Designing a minibinder against the phosphodiesterase GdpP

This site on GdpP, a cyclic-di-AMP phosphodiesterase from a bioreactor metagenome, mixes oily side chains with charged ones and exposed loop backbone. A binder must cover the nonpolar surface without stranding polar groups away from water. Every structure and outcome here is computed, and none has been confirmed by experiment.

The target, possibly one domain of the enzyme, is: MVKQMFQDDMESFGDVATTVRSAELLPGGVALASVGEEMNNAPLIAAKSADELIGIKGIEAAFVLGRDGESISVSGRSLGNLNVQIICERLGGGGHLTMAGAQLMNTDLEEAEALVRTAIEHYMQEVQKAL

The starting binder, 94 residues long, is: SFSSALSPETREAFERAFGSSEFAPEYARALRRLARSGGAAVELLRAMAARAEDLSEEYFRELRERFRGRLTIEDKADILELEYLYREDRARAQ

The binder's fifth helix lies along the target's F6, M10, F13, A17, V20 and R21, and the stretch just before it meets the target loop around G55. All edits are in the binder, and each mutant is built from and compared with the current lead, initially the starting design.

The first mutant changes R to I at position 33 and R to E at position 68. R33 sits near the target's like-charged R21, and R68 rests against target G55. The prediction puts this mutant behind. I33 makes no lasting contact, E68 only grazes G55, and binder E74 loses its salt bridge to R21. Any relief from charge repulsion seems to be outweighed.

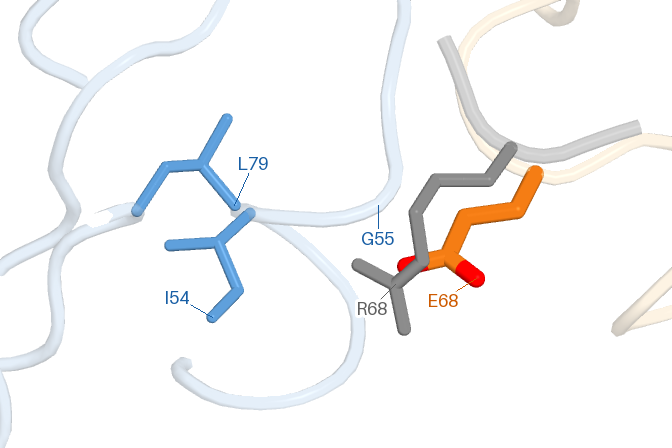
R to E at position 68 near target I54, G55 and L79, with the old side chain gray, the new one orange and target residues blue. Throughout, dashed lines are the polar contacts of just the one model drawn; the discussion ignores those that don't recur across predictions.

Next come I to Y at position 73 and E to K at position 83, both in the fifth helix. I73 nestles among target V20, R21, I56 and I59, while E83 touches target F13. This mutant comes out far behind. The model cannot place it reliably; perhaps a polar-tipped ring fits poorly in the largely aliphatic hollow around position 73.

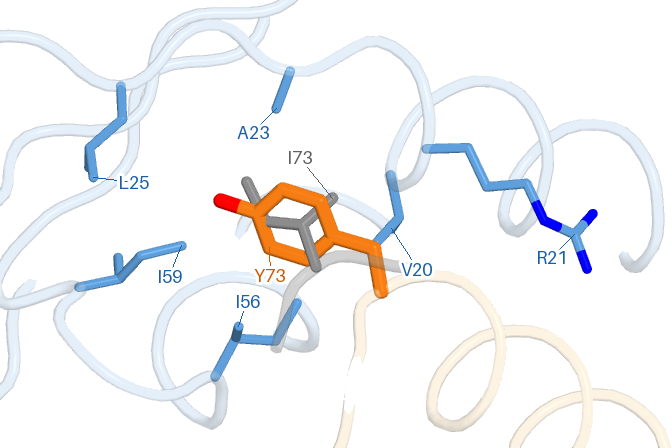
I to Y at position 73, with target V20, R21, I56 and I59.

Another mutant carries R to S at position 46, Y to L at position 59 and K to M at position 76. R46 and Y59 have no regular target partners, whereas K76 lies against target V20 and I56 and pairs with target E52. By the model, it is more likely to bind, and it becomes the current lead with all three edits. M76 keeps the nonpolar contacts without the salt bridge, and S46 and L59 stay off the target. Binder Y84 loses target F13, and binder A91 loses target F6. An uncharged chain may suit V20 and I56 better, though the edits cannot be separated.

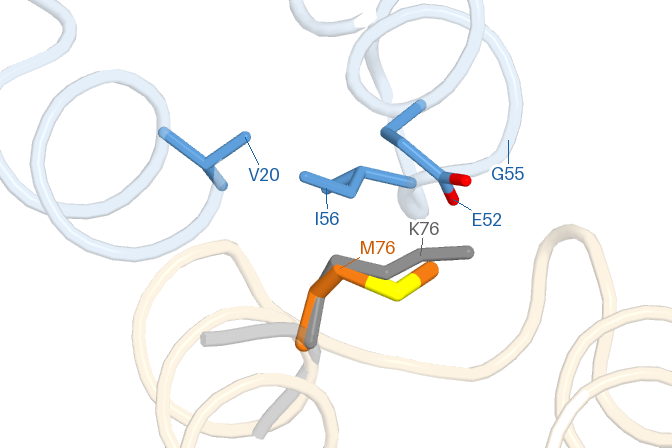
K to M at position 76, with target V20, E52, G55 and I56.

The following edits are L to I at position 80 and E to I at position 83. L80 touches target F13, A17, V20 and E52, and E83 touches F13. The mutant falls far behind in the prediction. I83 still meets F13, but I80 and binder M76 both lose V20, and binder A91 loses target M10. Isoleucine branches closer to the backbone than leucine, which may spoil the fit at position 80.

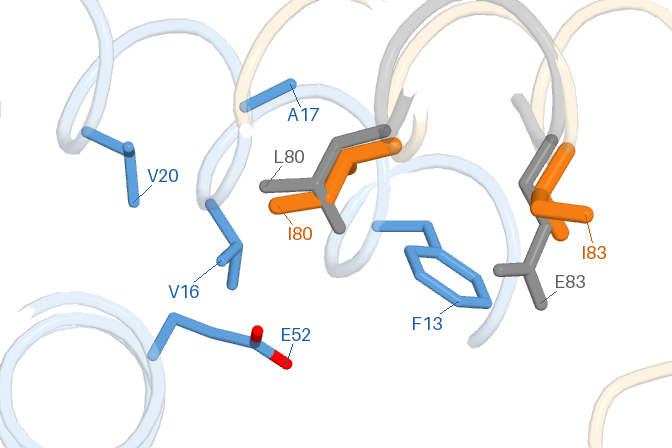
L to I at position 80 and E to I at position 83, with target F13, A17, V20 and E52.

Now R becomes D at position 33 and R becomes M at position 64. R33 is near target R21, and R64, in the fourth helix, forms a salt bridge with target E52. The model finds binding much less likely. Neither new residue holds a target contact, and binder L80 loses target F13. Binder R61 takes over E52 and binder R68 hydrogen-bonds to the backbone of target I54, apparently without making up the loss.

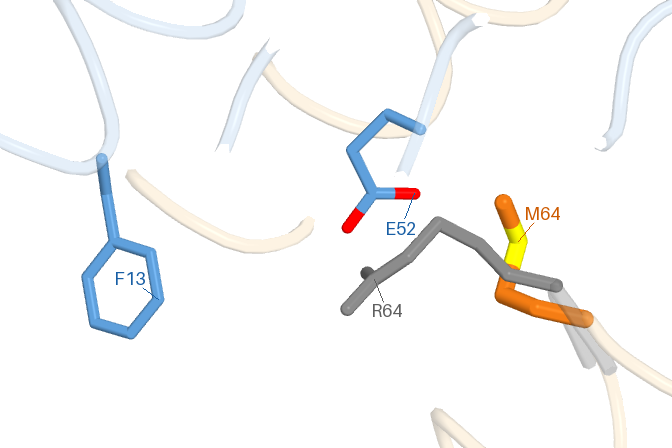
R to M at position 64, with target F13 and E52.

The next mutant combines R to N at position 64, A to L at position 77 and E to D at position 83. The old residues meet target E52, R21 and F13, respectively. It comes out far behind, with no dependable placement. Removing a salt bridge and crowding R21 are both plausible causes.

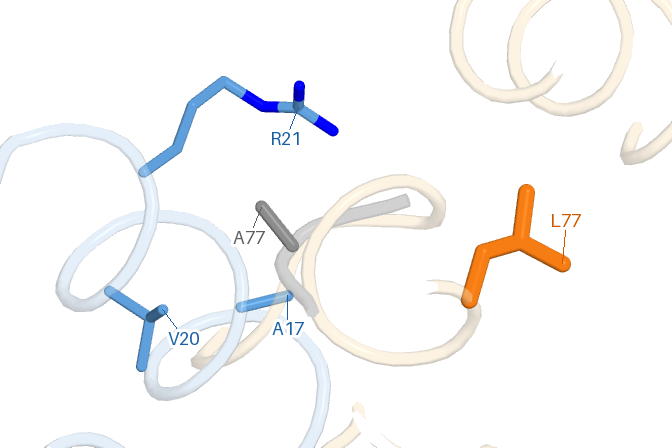
A to L at position 77, overlaid on the current lead's pose, with target A17, V20 and R21.

Consider E to G at position 74, A to N at position 77 and E to P at position 83. E74 pairs with target R21, A77 lies against that arginine, and E83 touches target F13. Predicted binding is far less likely, and the arrangement of the complex is uncertain. Glycine loosens helices and proline interrupts their hydrogen bonds, so the fifth helix itself may suffer.

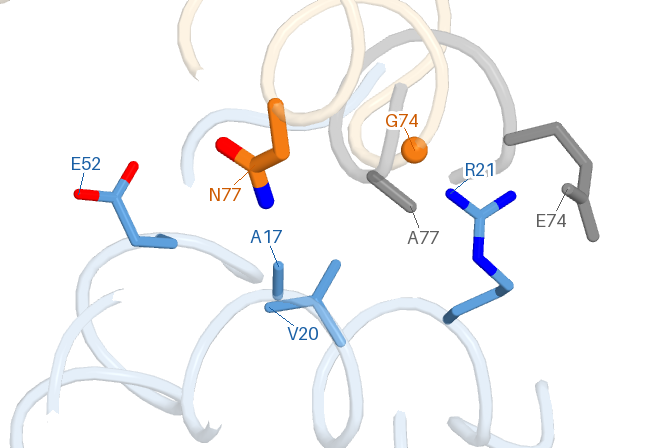
A to N at position 77 and E to G at position 74, overlaid on the current lead's pose, with target A17, V20 and R21.

Another mutant has I to M at position 73 and A to L at position 77. In the current lead, I73 touches target R21, I56 and I59, and A77 touches R21. The prediction leaves it far behind. M73 meets target V20 and I56 but gives up R21 and I59. L77 also reaches V20, while binder M76 shifts from V20 toward target E52 and G55. The larger leucine may be displacing its neighbors.

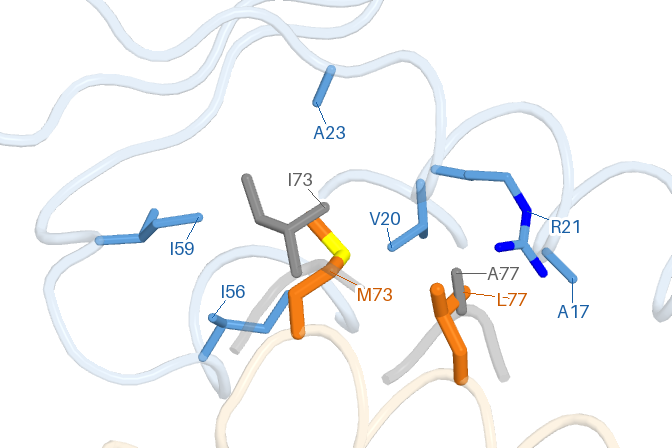
I to M at position 73 and A to L at position 77, with target V20, R21, I56 and I59.

Next are R to Q at position 33, near target R21, and R to Q at position 68, against target G55. By the model, this mutant is much less likely to bind. Q68 keeps G55, Q33 has no consistent partner, and binder A91 loses target M10. These modest changes do not explain so large a drop.

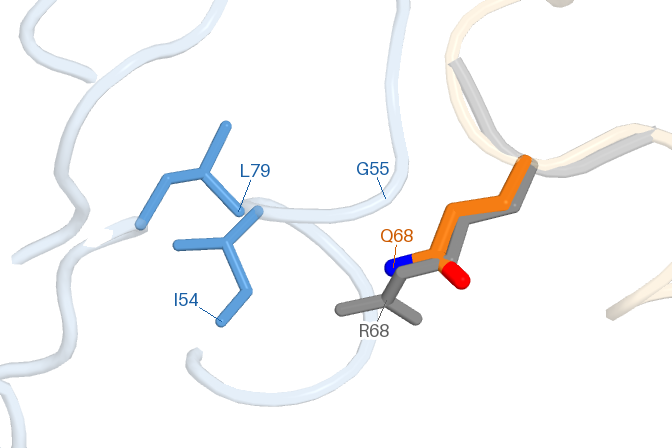
R to Q at position 68, with target I54, G55 and L79.

The following mutant changes I to F at position 73 and A to W at position 77. Both old residues touch target R21, and I73 also reaches target I56 and I59. It lands far behind in the prediction, without a trustworthy binding position. The rings probably demand more room than this patch offers.

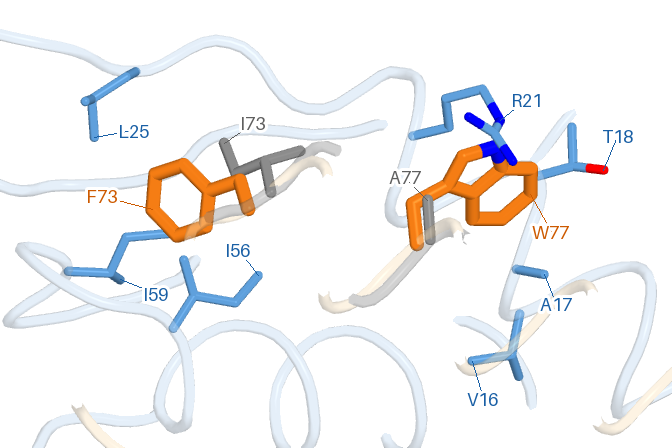
I to F at position 73 and A to W at position 77, overlaid on the current lead's pose, with target A17, R21, I56 and I59.

Now L becomes I at position 71 and R becomes L at position 87. L71, in a loop, makes a backbone hydrogen bond with target K57, and R87 lies across target M10 and F13. The mutant comes out far behind, and the model cannot settle on a complex. Isoleucine might distort the loop, or leucine might lack arginine's reach.

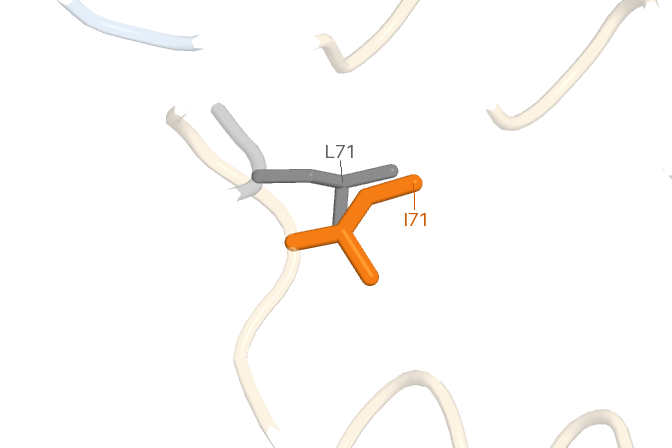
L to I at position 71, overlaid on the current lead's pose, with no target residue near enough to draw.

The next edits are I to E at position 73, L to A at position 80 and R to Y at position 87. I73 touches target R21, I56 and I59, L80 spans target F13, A17, V20 and E52, and R87 covers target M10 and F13. Binding is far less likely by the model, which finds no reliable fit. A charge among isoleucines and a gap at position 80 could each undermine the nonpolar contact.

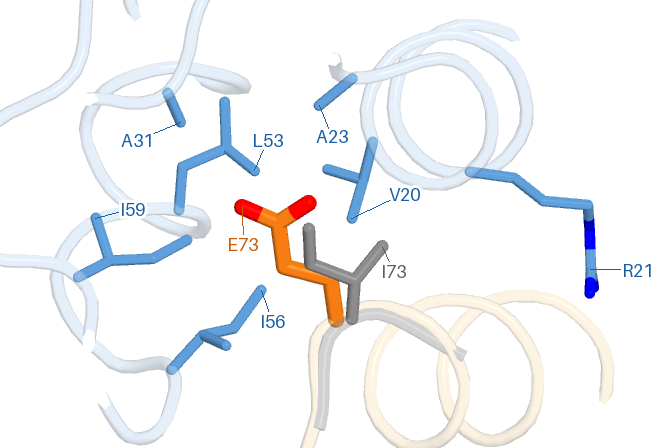
I to E at position 73, overlaid on the current lead's pose, with target V20, R21, I56 and I59.

Another mutant joins R to T at position 68 with L to Q at position 71. R68 touches target G55, and L71 bonds to the backbone of target K57. The prediction sets it far behind, its placement in doubt. Both edits may disturb the stretch that aligns with the target loop.

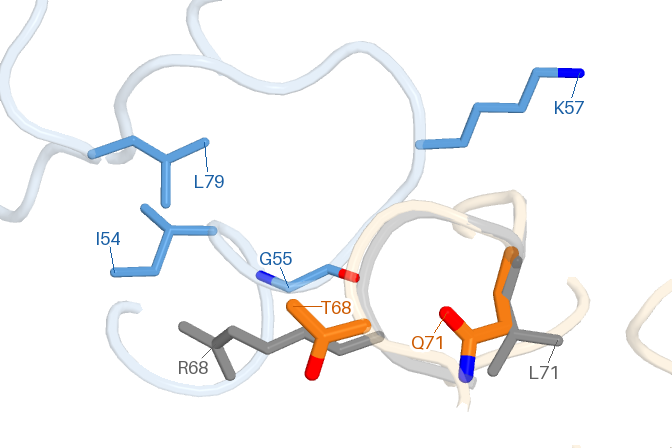
L to Q at position 71 and R to T at position 68, with target I54, G55 and K57.

Consider R to Y at position 64 and M to F at position 76. R64 pairs with target E52, and M76 rests against target V20 and I56. This mutant is much less likely to bind, by the model, and no convincing complex emerges. Tyrosine cannot replace the charge, and phenylalanine may be too rigid for methionine's space.

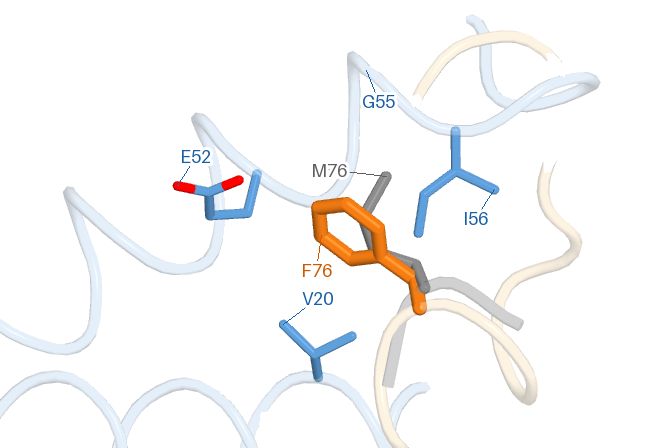
M to F at position 76, with target V20, E52, G55 and I56.

Next come R to H at position 33, beside target R21, and L to H at position 71, whose backbone bonds to target K57. The mutant trails far behind in the prediction. H71 preserves the bond, and H33 has no stable contact. The contacts leave the result unexplained, though leucine may help shape the binder's own loop.

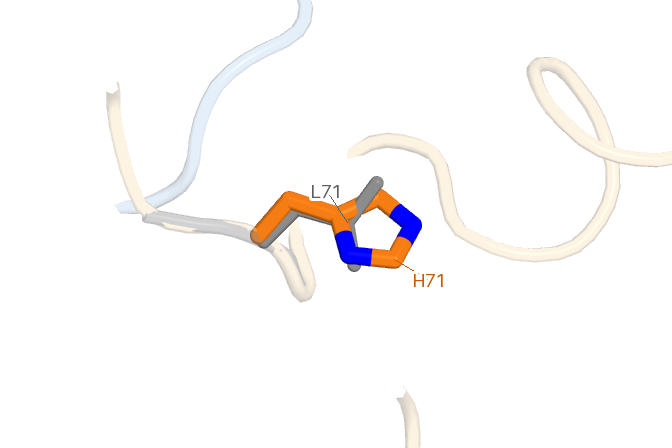
L to H at position 71, with no target residue near enough to draw.

The following mutant has E to Q at position 83 and R to M at position 87. E83 touches target F13, and R87 touches target M10 and F13. It comes out ahead in the prediction, and both edits enter the current lead. The new residues keep those partners, and binder A91 regains target F6. Long, uncharged side chains probably cost less to bury on this oily patch, though neither edit is tested alone.

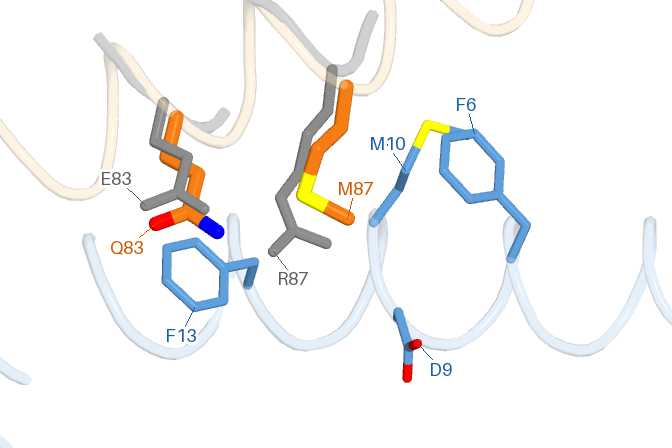
R to M at position 87 and E to Q at position 83, with target F6, D9, M10 and F13.

Now the edits are L to Q at position 71, E to D at position 74 and Q to S at position 83. The old residues meet the target's K57 backbone, R21 and F13, respectively. The model puts this mutant far behind. The backbone bond and salt bridge survive, but S83 hardly reaches F13, which binder Y84 now touches. Serine may be too short, and the loss of L71 may also matter.

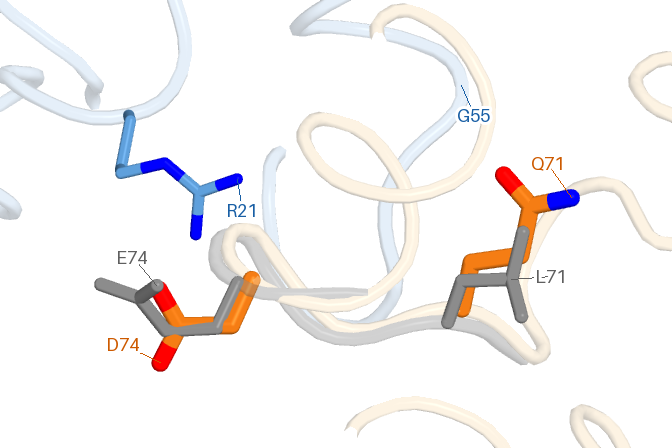
L to Q at position 71 and E to D at position 74, with target R21 and G55.

Another mutant carries M to L at position 76 and Q to F at position 83. M76 touches target V20 and I56, and Q83 touches target F13. By the model, binding becomes far less likely. Yet L76 keeps its partners and adds target E52, while F83 meets F13, as do binder E57 and Y84. The contacts do not account for the decline; more touching need not mean a better fit.

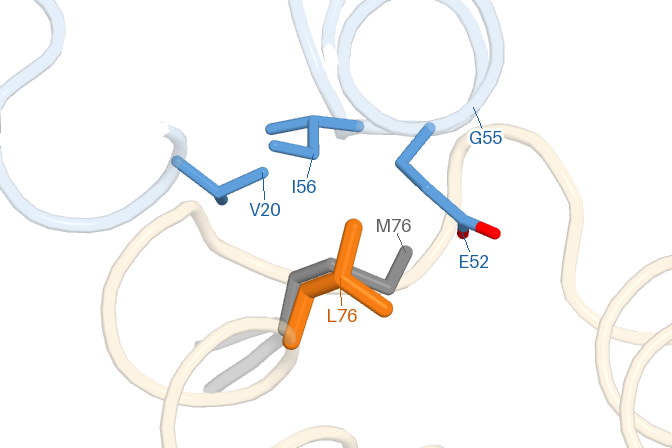
M to L at position 76, with target V20, E52, G55 and I56.

Next are G to Y at position 69 and A to H at position 91. G69 makes a backbone hydrogen bond with target G55, and A91 touches target F6 and M10. This mutant comes out ahead in the prediction and becomes the current lead. Y69 retains the backbone bond, and H91 keeps F6 and M10 while hydrogen-bonding to target Q7. Binder R68 now engages target E52 through both a salt bridge and a hydrogen bond to its backbone. These polar gains may outweigh binder I73 losing target R21 and I56, and binder E74 losing R21, but neither edit can claim sole credit.

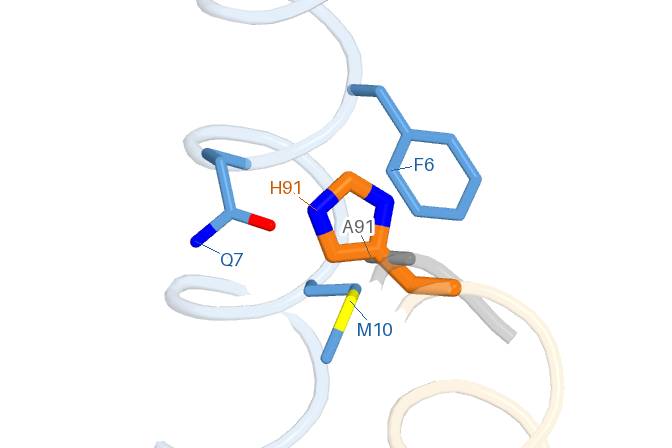
A to H at position 91, with target F6, Q7 and M10.

That mutant is the best overall, far ahead of the start in the prediction and with a confidently modelled interface. It carries S46, L59, Y69, M76, Q83, M87 and H91.

Its sequence is: SFSSALSPETREAFERAFGSSEFAPEYARALRRLARSGGAAVELLSAMAARAEDLSEELFRELRERFRYRLTIEDMADILELQYLYMEDRHRAQ

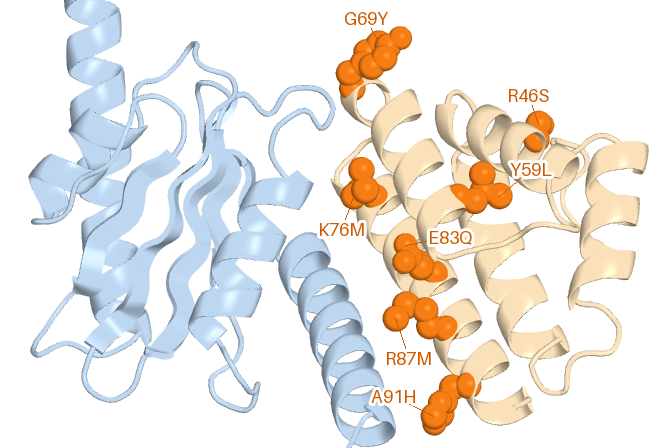
The final complex, with the target pale blue, the binder pale orange and side chains that differ from the start as orange spheres.

For this target, the predictions favor an intact helix with closely fitted nonpolar side chains: binder I73 against target V20, L53 and I59, a flexible M76 against target I56, a small A77 beside target R21, and L80 across target F13, A17 and V20. Farther along, they favor uncharged Q83, Y84 and M87 over the target's M10 and F13 patch, with H91 reaching target F6 and Q7.

At the edges, the favored design pairs acidic D78 and E81 with target R21, and basic R64 and R68 with target E52. The backbone at binder positions 69 and 71 bonds to target G55 and K57. L71 and R33 are worth keeping, although their side chains' roles are unclear.

The predictions disfavor rings or charge at position 73, extra bulk at 77, substitutes for leucine at 80, and helix breakers. Because every mutant combines edits, these preferences are inferences about each position.